# Interface mutations in a minibinder against a Cys-tRNA deacylase

The starting design is a helical minibinder of 66 residues, modelled against the Cys-tRNA(Pro)/Cys-tRNA(Cys) deacylase of Pseudoalteromonas. All structures and effects described here are computed predictions, with no experimental test behind them.

Target sequence: MTPAIQLLNKHKISFEVLKFEHDPGITEFAHEATQALALEPHKVFKTLVISVDGRLSVAVTPATQMVDLKAFAKSCKGKKAQLATQQQAENATGYQLGGISPFAHKKRLPVILHNSALNYDTIYVSGGRRGLELALSPTALKTLCLAQVADF

Starting binder sequence: SRSAQEQLVREIQRAFQKLSPSQQARVRRRFGGLAERAIRGRELRRDRRRREELQDMLNFIYELLW

Co-folded model of the target and the binder:
């Protein structure tokens, strides 16, 4: 049971929990989950913490592509974006790197959802620890996280 | 600043070591000689453009890890 799962249950969100045994020697976390669970790769979304003009925001973005940091900054009405350090990301979210869920962050952070998510009825995101994935509606994610939708 | 650029290089080195060999190859292809100098600890010019290039490299590496 993770904070993310507790939050989804509290709000009665429909979701599925998918588990696999994480190999501690693997650092390509989204790829590992995709392979271990036989997921469709373009439906797998990673959660990144990004600093925009010194303020932390969250990107929920396809695991199969790199973030356009200039577009992300523009979506946040900022100028310069950079990935947060591991320590910044873990401190702000309360999760461990490789298991960062978009839900139930320790600090309230703006969430931006990549618009490609809305092409699918179901997407996969971290459930809040390595080896734990959630399948749920991107519309439910957008609503619960109060996420802005953008192309970045 | 010299201190900020040195911190970027150190973080690049730490993060690079966590990458798989294929991911390391992607970094080398994308950043060329800058990657080799940063990873090996070679002397780099200290200016704003070089610091921005190093930040771009770190962003790329972080995204490969996450």
């Amino acid at each position: 049971m993770t904070p993310a799962i507790q939050l989804l249950n509290k709000h009665k969100i429909s979701f599925e929990v998918l588990k696999f045994e994480h190999d501690p020697g693997i650092t390509e976390f989204a790829h590992e989950a995709t392979q271990a669970l036989a997921l469709e790769p373009h439906k797998v979304f990673k959660t990144l913490v990004i600093s925009v003009d010194g303020r932390l925001s969250v990107a929920v973005t396809p695991a199969t592509q790199m973030v356009d940091l200039k577009a992300f900054a523009k979506s946040c009405k900022g100028k310069k974006a950079q990935l947060a350090t591991q320590q910044q990301a873990e401190n702000a979210t309360g999760y461990q790197l490789g298991g960062i869920s978009p839900f139930a962050h320790k600090k309230r952070l703006p969430v931006i959802l990549h618009n490609s998510a809305l092409n699918y009825d179901t997407i996969y995101v971290s459930g809040g620890r390595r080896g734990l994935e959630l399948a749920l509606s991107p519309t439910a994610l957008k609503t619960l996280c109060l996420a802005q939708v953008a192309d970045f | 600043s010299r201190s900020a650029q040195e911190q970027l290089v150190r973080e690049i080195q730490r993060a690079f070591q966590k990458l798989s060999p294929s991911q390391q190859a992607r970094v080398r292809r994308r950043f060329g000689g800058l990657a080799e100098r940063a990873i090996r600890g070679r002397e780099l010019r200290r200016d704003r453009r070089r610091r921005e290039e190093l930040q771009d490299m770190l962003n790329f590496i972080y995204e490969l890890l996450w």

The binder lays its fourth helix across target strands and loops, making contact through Glu52, Gln55, Asn59, Phe60, Tyr62 and Glu63. Its terminal Trp66 rests on a hydrophobic patch. Earlier in the binder chain, Lys18 hydrogen-bonds to target Gln86, while Ser20 and Gln23 meet target Glu28. Each round mutates the best design so far, called the template.

## The fourth helix and the target strands

Round 1 combines N59M and L65V. Binder Asn59 lies against target Leu69 and Gln82 and hydrogen-bonds to the backbone of Leu83, whereas binder Leu65 only grazes target Thr27 and Phe29. Computed binding goes down sharply, and the variant cannot be placed reliably. Methionine lacks the amide that makes the backbone bond, a plausible cause, although the two mutations are not separated.

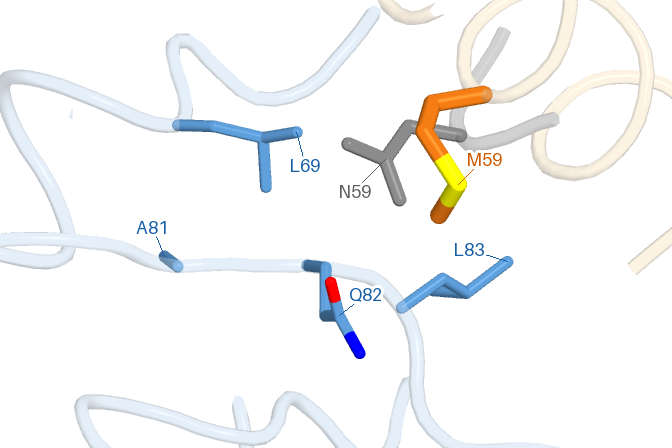
N59M beside target Leu69, Gln82 and Leu83, with the old side chain in gray, the new one in orange and target residues in blue. In every panel, a dashed line is a polar contact in that particular model; a bond that most other predictions lack is treated as absent in the text.

Round 2 pairs Q55Y with E63D. Binder Gln55 touches target Gln82. Binder Glu63 forms a salt bridge with target Lys46, contacts Leu48, Met66 and Val67, and hydrogen-bonds to the Val67 backbone. Predicted affinity is much lower, with no dependable binding geometry. Aspartate keeps the charge but is one methylene shorter, so it may fail to reach both polar partners; the tyrosine could also contribute.

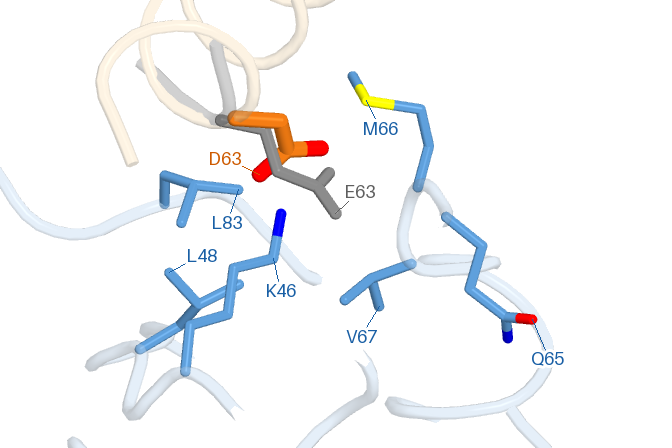
E63D overlaid on the template pose, near target Lys46, Met66 and Val67.

In round 3, Q55Y and N59Y replace two binder amides that share a contact with target Gln82. The pair underperforms badly in silico, and its placement is uncertain. A bulky ring at position 59 probably cannot reproduce asparagine's close approach to the target backbone, though Q55Y again confounds the comparison.

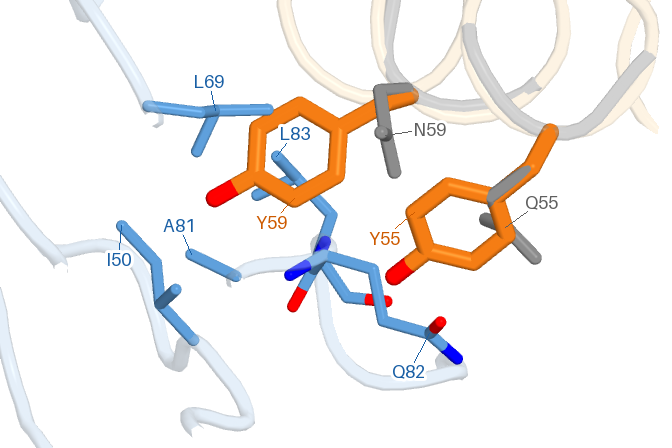
N59Y and Q55Y overlaid on the template pose, near target Leu69, Gln82 and Leu83.

## The flanks of the fourth helix

Round 4 introduces Q55V and L65R, changing the contact with target Gln82 and the faint one with Thr27 and Phe29. The combination is predicted to be harmless but brings no gain, so it is not kept. Binder Val55 has no stable partner, and Arg65 only brushes target Thr27, Phe29, Gln86 and Leu97. Both positions appear peripheral.

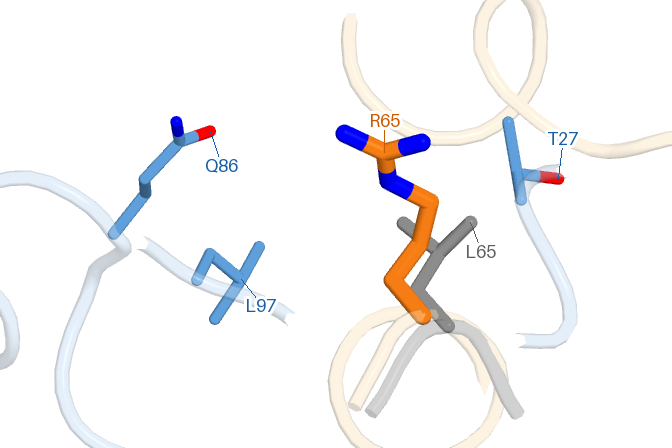
L65R with target Thr27, Gln86 and Leu97.

Round 5 tests L64Y at a leucine with no consistent target contact. The mutation is expected to reduce affinity, and no reliable complex emerges. The original contacts do not explain this loss.

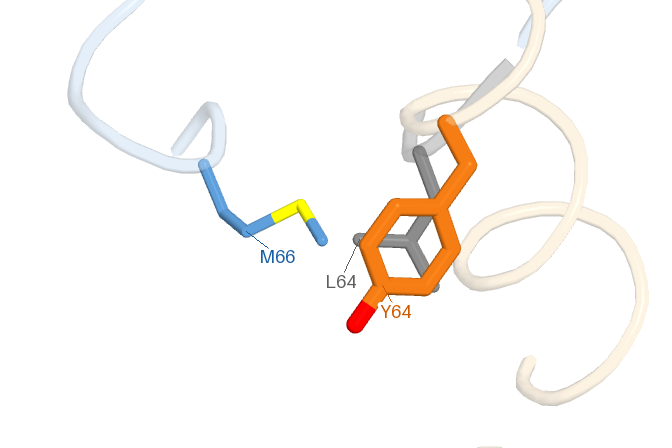
L64Y next to target Met66.

Round 6 makes L65M, giving a more flexible side chain to the position that skims target Thr27 and Phe29. Computed binding stays about level, and the template is unchanged. The methionine settles against target Leu97, but this added hydrophobic contact seems to be worth little.

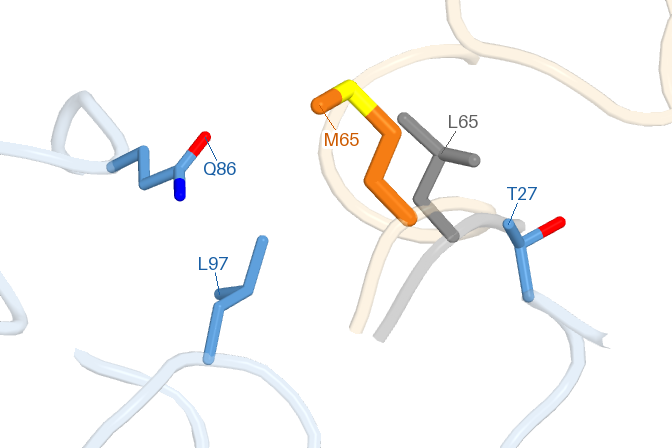
L65M near target Thr27, Gln86 and Leu97.

In round 7, E52Q neutralizes the binder glutamate that forms a salt bridge with target Lys80. Predicted affinity is essentially the same, and the mutation is not adopted. The glutamine keeps only a marginal contact with the lysine. Salt bridges at an interface edge often contribute little because water competes for both charges, which may apply here.

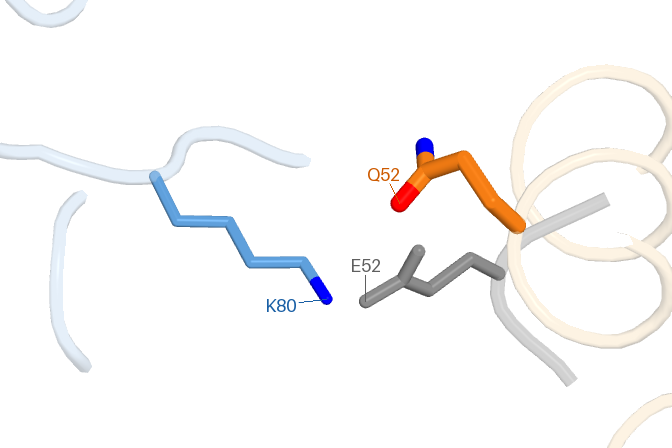
E52Q opposite target Lys80.

## The helix face and the loop around target Glu28

Round 8 joins Q23E to N59A. Binder Gln23, in the second helix, rests against target Glu28, and binder Asn59 supplies the bond to the target Leu83 backbone. The pair is predicted to be very harmful and yields no trustworthy pose. Either change could be responsible: alanine has no side-chain hydrogen bond to offer, and the new glutamate may repel the target's.

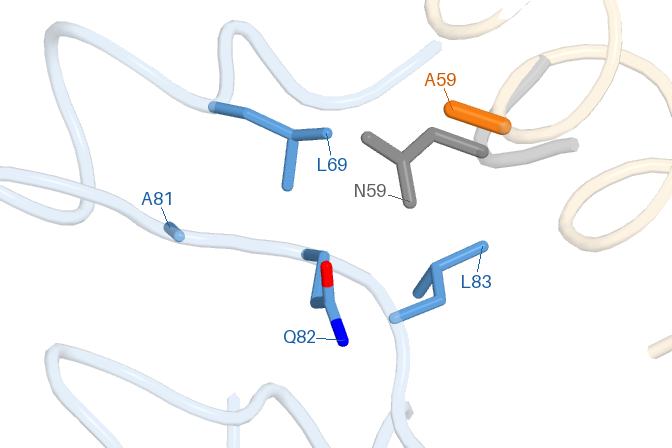
N59A with target Leu69, Gln82 and Leu83.

Round 9 applies E63K alone, reversing the charge that faces target Lys46 and the Val67 backbone. Computed binding goes down steeply, leaving the binder without a well-defined position. Lysine probably repels target Lys46, and its side chain cannot accept a hydrogen bond from a backbone amide.

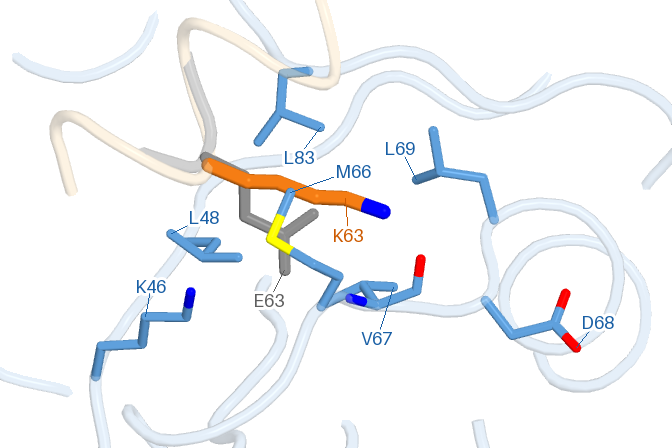
E63K overlaid on the template pose, among target Lys46, Leu48 and Val67.

Round 10 combines S20R and Q55L. Binder Ser20, in the loop between the first two helices, hydrogen-bonds to target Glu28, while binder Gln55 contacts target Gln82. This variant underperforms in silico, and its contacts cannot be assigned with confidence. Because position 55 tolerates valine in round 4, suspicion falls on the arginine, which may be too large for the serine's site despite its complementary charge.

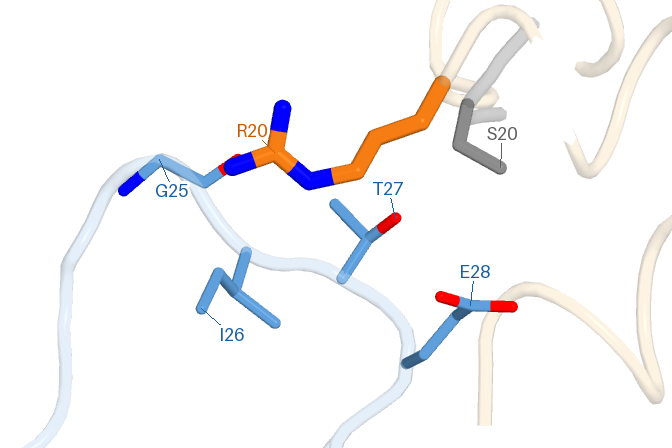
S20R beside the target loop from Gly25 to Glu28.

Round 11 places a polar ring, through L65H, where leucine lightly touches target Thr27 and Phe29. The change is predicted to be harmless, without an advantage that would carry it forward. Histidine leans on target Thr27 and Leu97. With arginine, methionine and histidine all tolerated, position 65 seems to have little chemical preference.

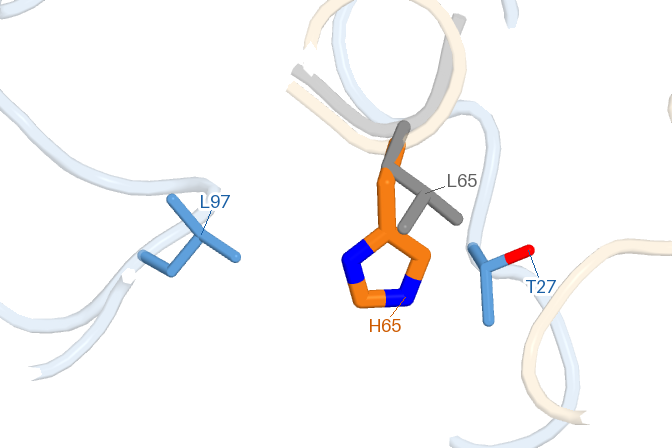
L65H with target Thr27 and Leu97.

Round 12 pairs R48K, at a binder arginine with no lasting target contact, with E63A, at the glutamate linking target Lys46 and Val67. Predicted affinity is far lower, and the docking is unresolved. The conservative R48K is the less likely cause. Together with rounds 2 and 9, this suggests that position 63 needs both negative charge and glutamate's reach.

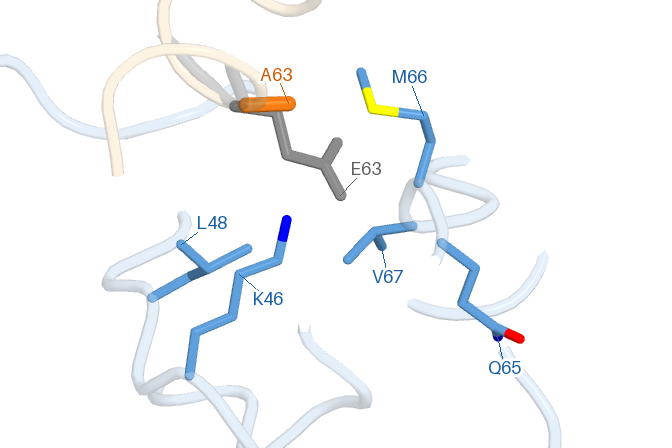
E63A overlaid on the template pose, near target Lys46, Leu48 and Val67.

Round 13 makes N59R alone, replacing the asparagine that sits among target Leu69, Gln82 and Leu83. It is expected to reduce affinity greatly, and the model finds no convincing arrangement. This time the loss belongs to position 59 alone. Methionine, tyrosine, alanine and arginine all lack asparagine's short amide, which likely has the right length and geometry to bond to the target strand.

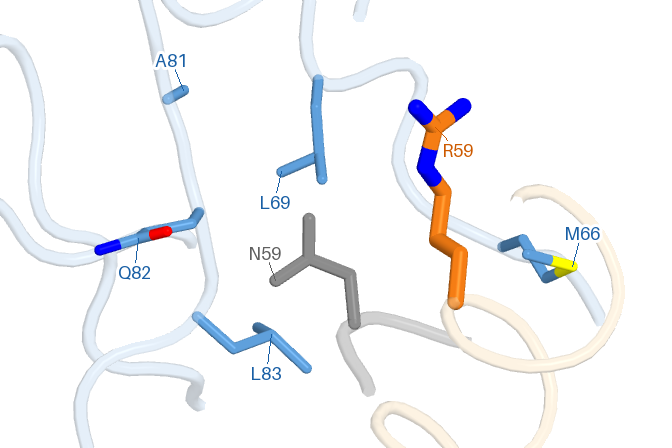
N59R near target Met66, Leu69, Gln82 and Leu83.

## The binder's C-terminus and first two helices

Round 14 introduces S22R and W66F. Binder Ser22 scarcely reaches target Glu28, while binder Trp66 covers target Leu48, Leu83, Ala89 and Leu97. Computed binding goes up, and both mutations enter the template.

The new Arg22 forms a salt bridge with target Glu28, and the new Phe66 contacts target Leu48, Gln86 and Leu97. Binder Glu63 also gains a backbone hydrogen bond with target Lys46 and exchanges its contact with Leu48 for one with Leu83. The benefit may come from the charge pair, an easier fit of the smaller ring, or both.

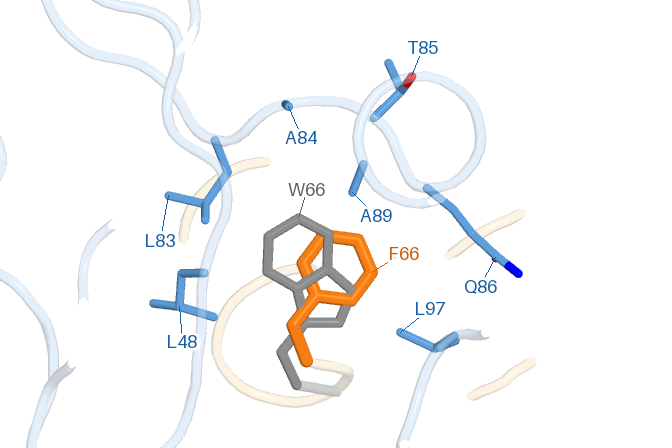
W66F among target Leu48, Leu83, Gln86, Ala89 and Leu97.

Round 15 applies F60S and F66V to the new template. Binder Phe60 lies on target Met66, and binder Phe66 on target Leu48, Gln86 and Leu97. The result is predicted to be strongly harmful, with no secure placement. Removing both rings probably leaves too little nonpolar surface to bury against the target, although their separate shares are unknown.

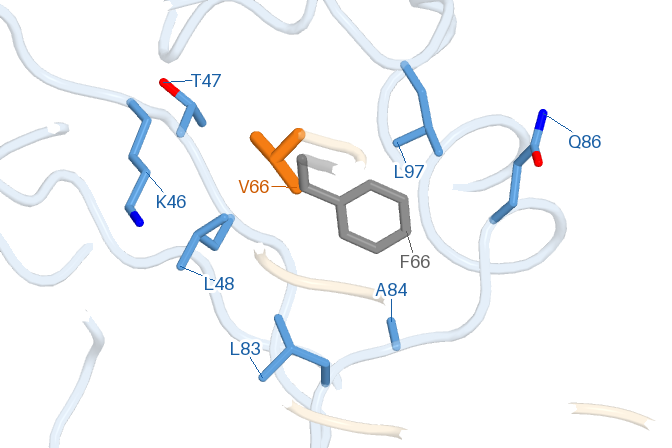
F66V near target Leu48, Leu83 and Leu97.

Round 16 tests Q17R in the binder's first helix, where glutamine makes no persistent target contact. Predicted affinity holds steady, and the template stays as it is. Arginine finds no regular partner either, so the added charge presumably has nothing to act on.

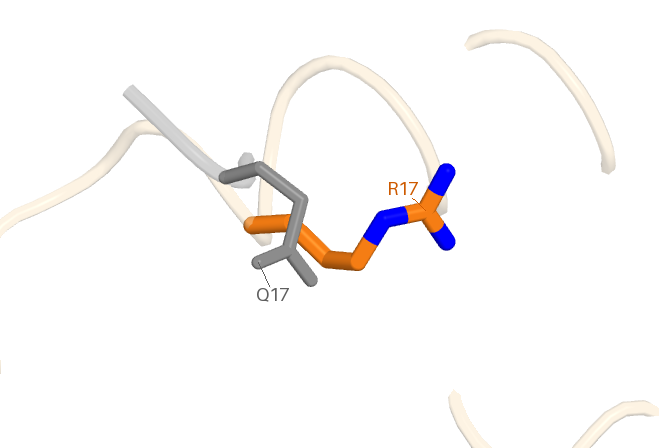
Q17R, with no target residue close enough to be drawn.

In round 17, Y62R replaces a fourth-helix tyrosine that lies along target Leu83, Ala84 and Thr85. The variant outperforms the template in silico by a wide margin and takes its place. Arginine keeps contact with target Leu83 and adds a hydrogen bond to its backbone. Its flexible chain and hydrogen-donating tip plausibly suit a backbone carbonyl better than the rigid ring does.

Other contacts shift too. Binder Glu63 gains packing against target Lys46 and Leu48, and binder Leu64 meets target Met66. Binder Asn59 loses packing against target Gln82 and Leu83 but retains its hydrogen bond, and binder Lys18 loses a backbone bond with target Thr27. Some of the gain may therefore reflect a reseating of the helix.

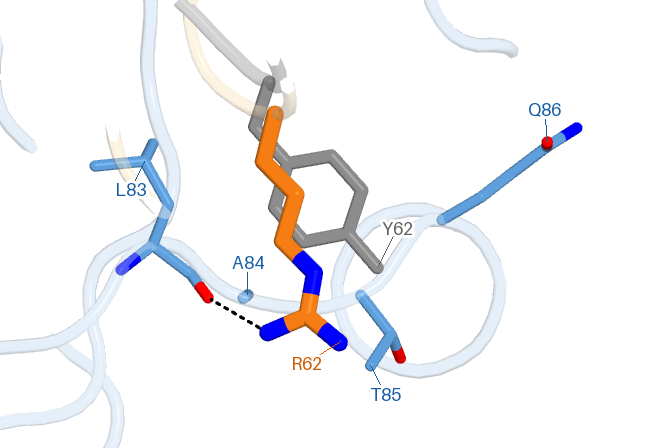
Y62R alongside target Leu83, Ala84, Thr85 and Gln86.

Round 18 adds a hydroxyl through F66Y. In the current template, binder Phe66 contacts target Leu48, Val49, Leu83, Ala89, Leu97 and Ile100, and its backbone hydrogen-bonds to that of target Gly98. Computed binding is about unchanged, so phenylalanine stays. Tyrosine preserves most of the packing and bonds to the backbones of target Val49 and Ala84, but the Gly98 bond disappears. That loss and the cost of burying a hydroxyl may offset the new bonds.

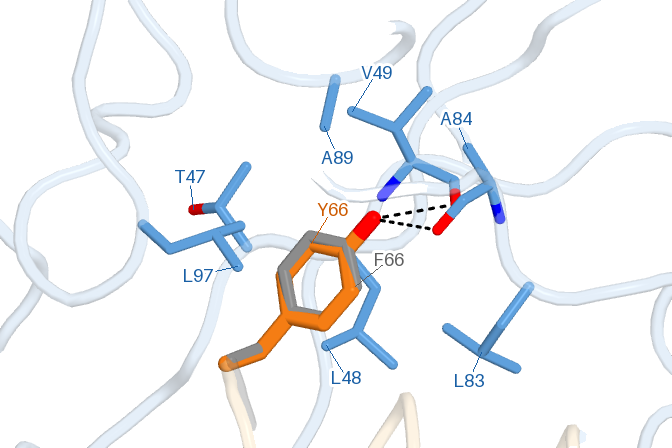
F66Y among target Leu48, Val49, Leu83, Ala84 and Leu97.

## The complete interface

The best design comes from round 17 and carries S22R, Y62R and W66F. Its predicted affinity is much higher than that of the starting design, and its interface is modelled with confidence.

Final binder sequence: SRSAQEQLVREIQRAFQKLSPRQQARVRRRFGGLAERAIRGRELRRDRRRREELQDMLNFIRELLF

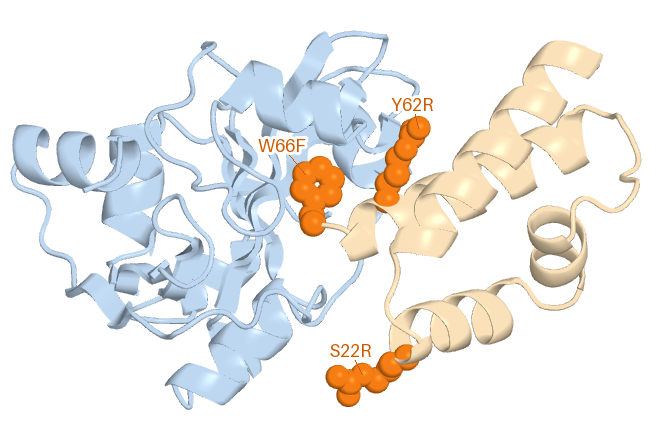
The final complex, with the target in pale blue, the binder in pale orange and side chains that differ from the start as orange spheres.

The predictions favor a binder that meets this target's backbone with well-placed polar groups. Glutamate at binder position 63 links target Lys46 to the Val67 backbone, while asparagine at 59 and arginine at 62 both bond to the backbone of target Leu83. Hydrophobic rings appear to support these anchors, with phenylalanine at 60 against target Met66 and phenylalanine or tyrosine at 66 in the patch around target Leu48 and Leu97. Serine at 20 and arginine at 22 complement target Glu28, although neither is tested alone.

The predictions argue against replacing binder Asn59, shortening Glu63 or changing its charge, removing the rings at 60 and 66 together, or placing tyrosine at 64. Binder positions 17, 52, 55 and 65 each accept at least one substitution, but none of those tried raises computed binding.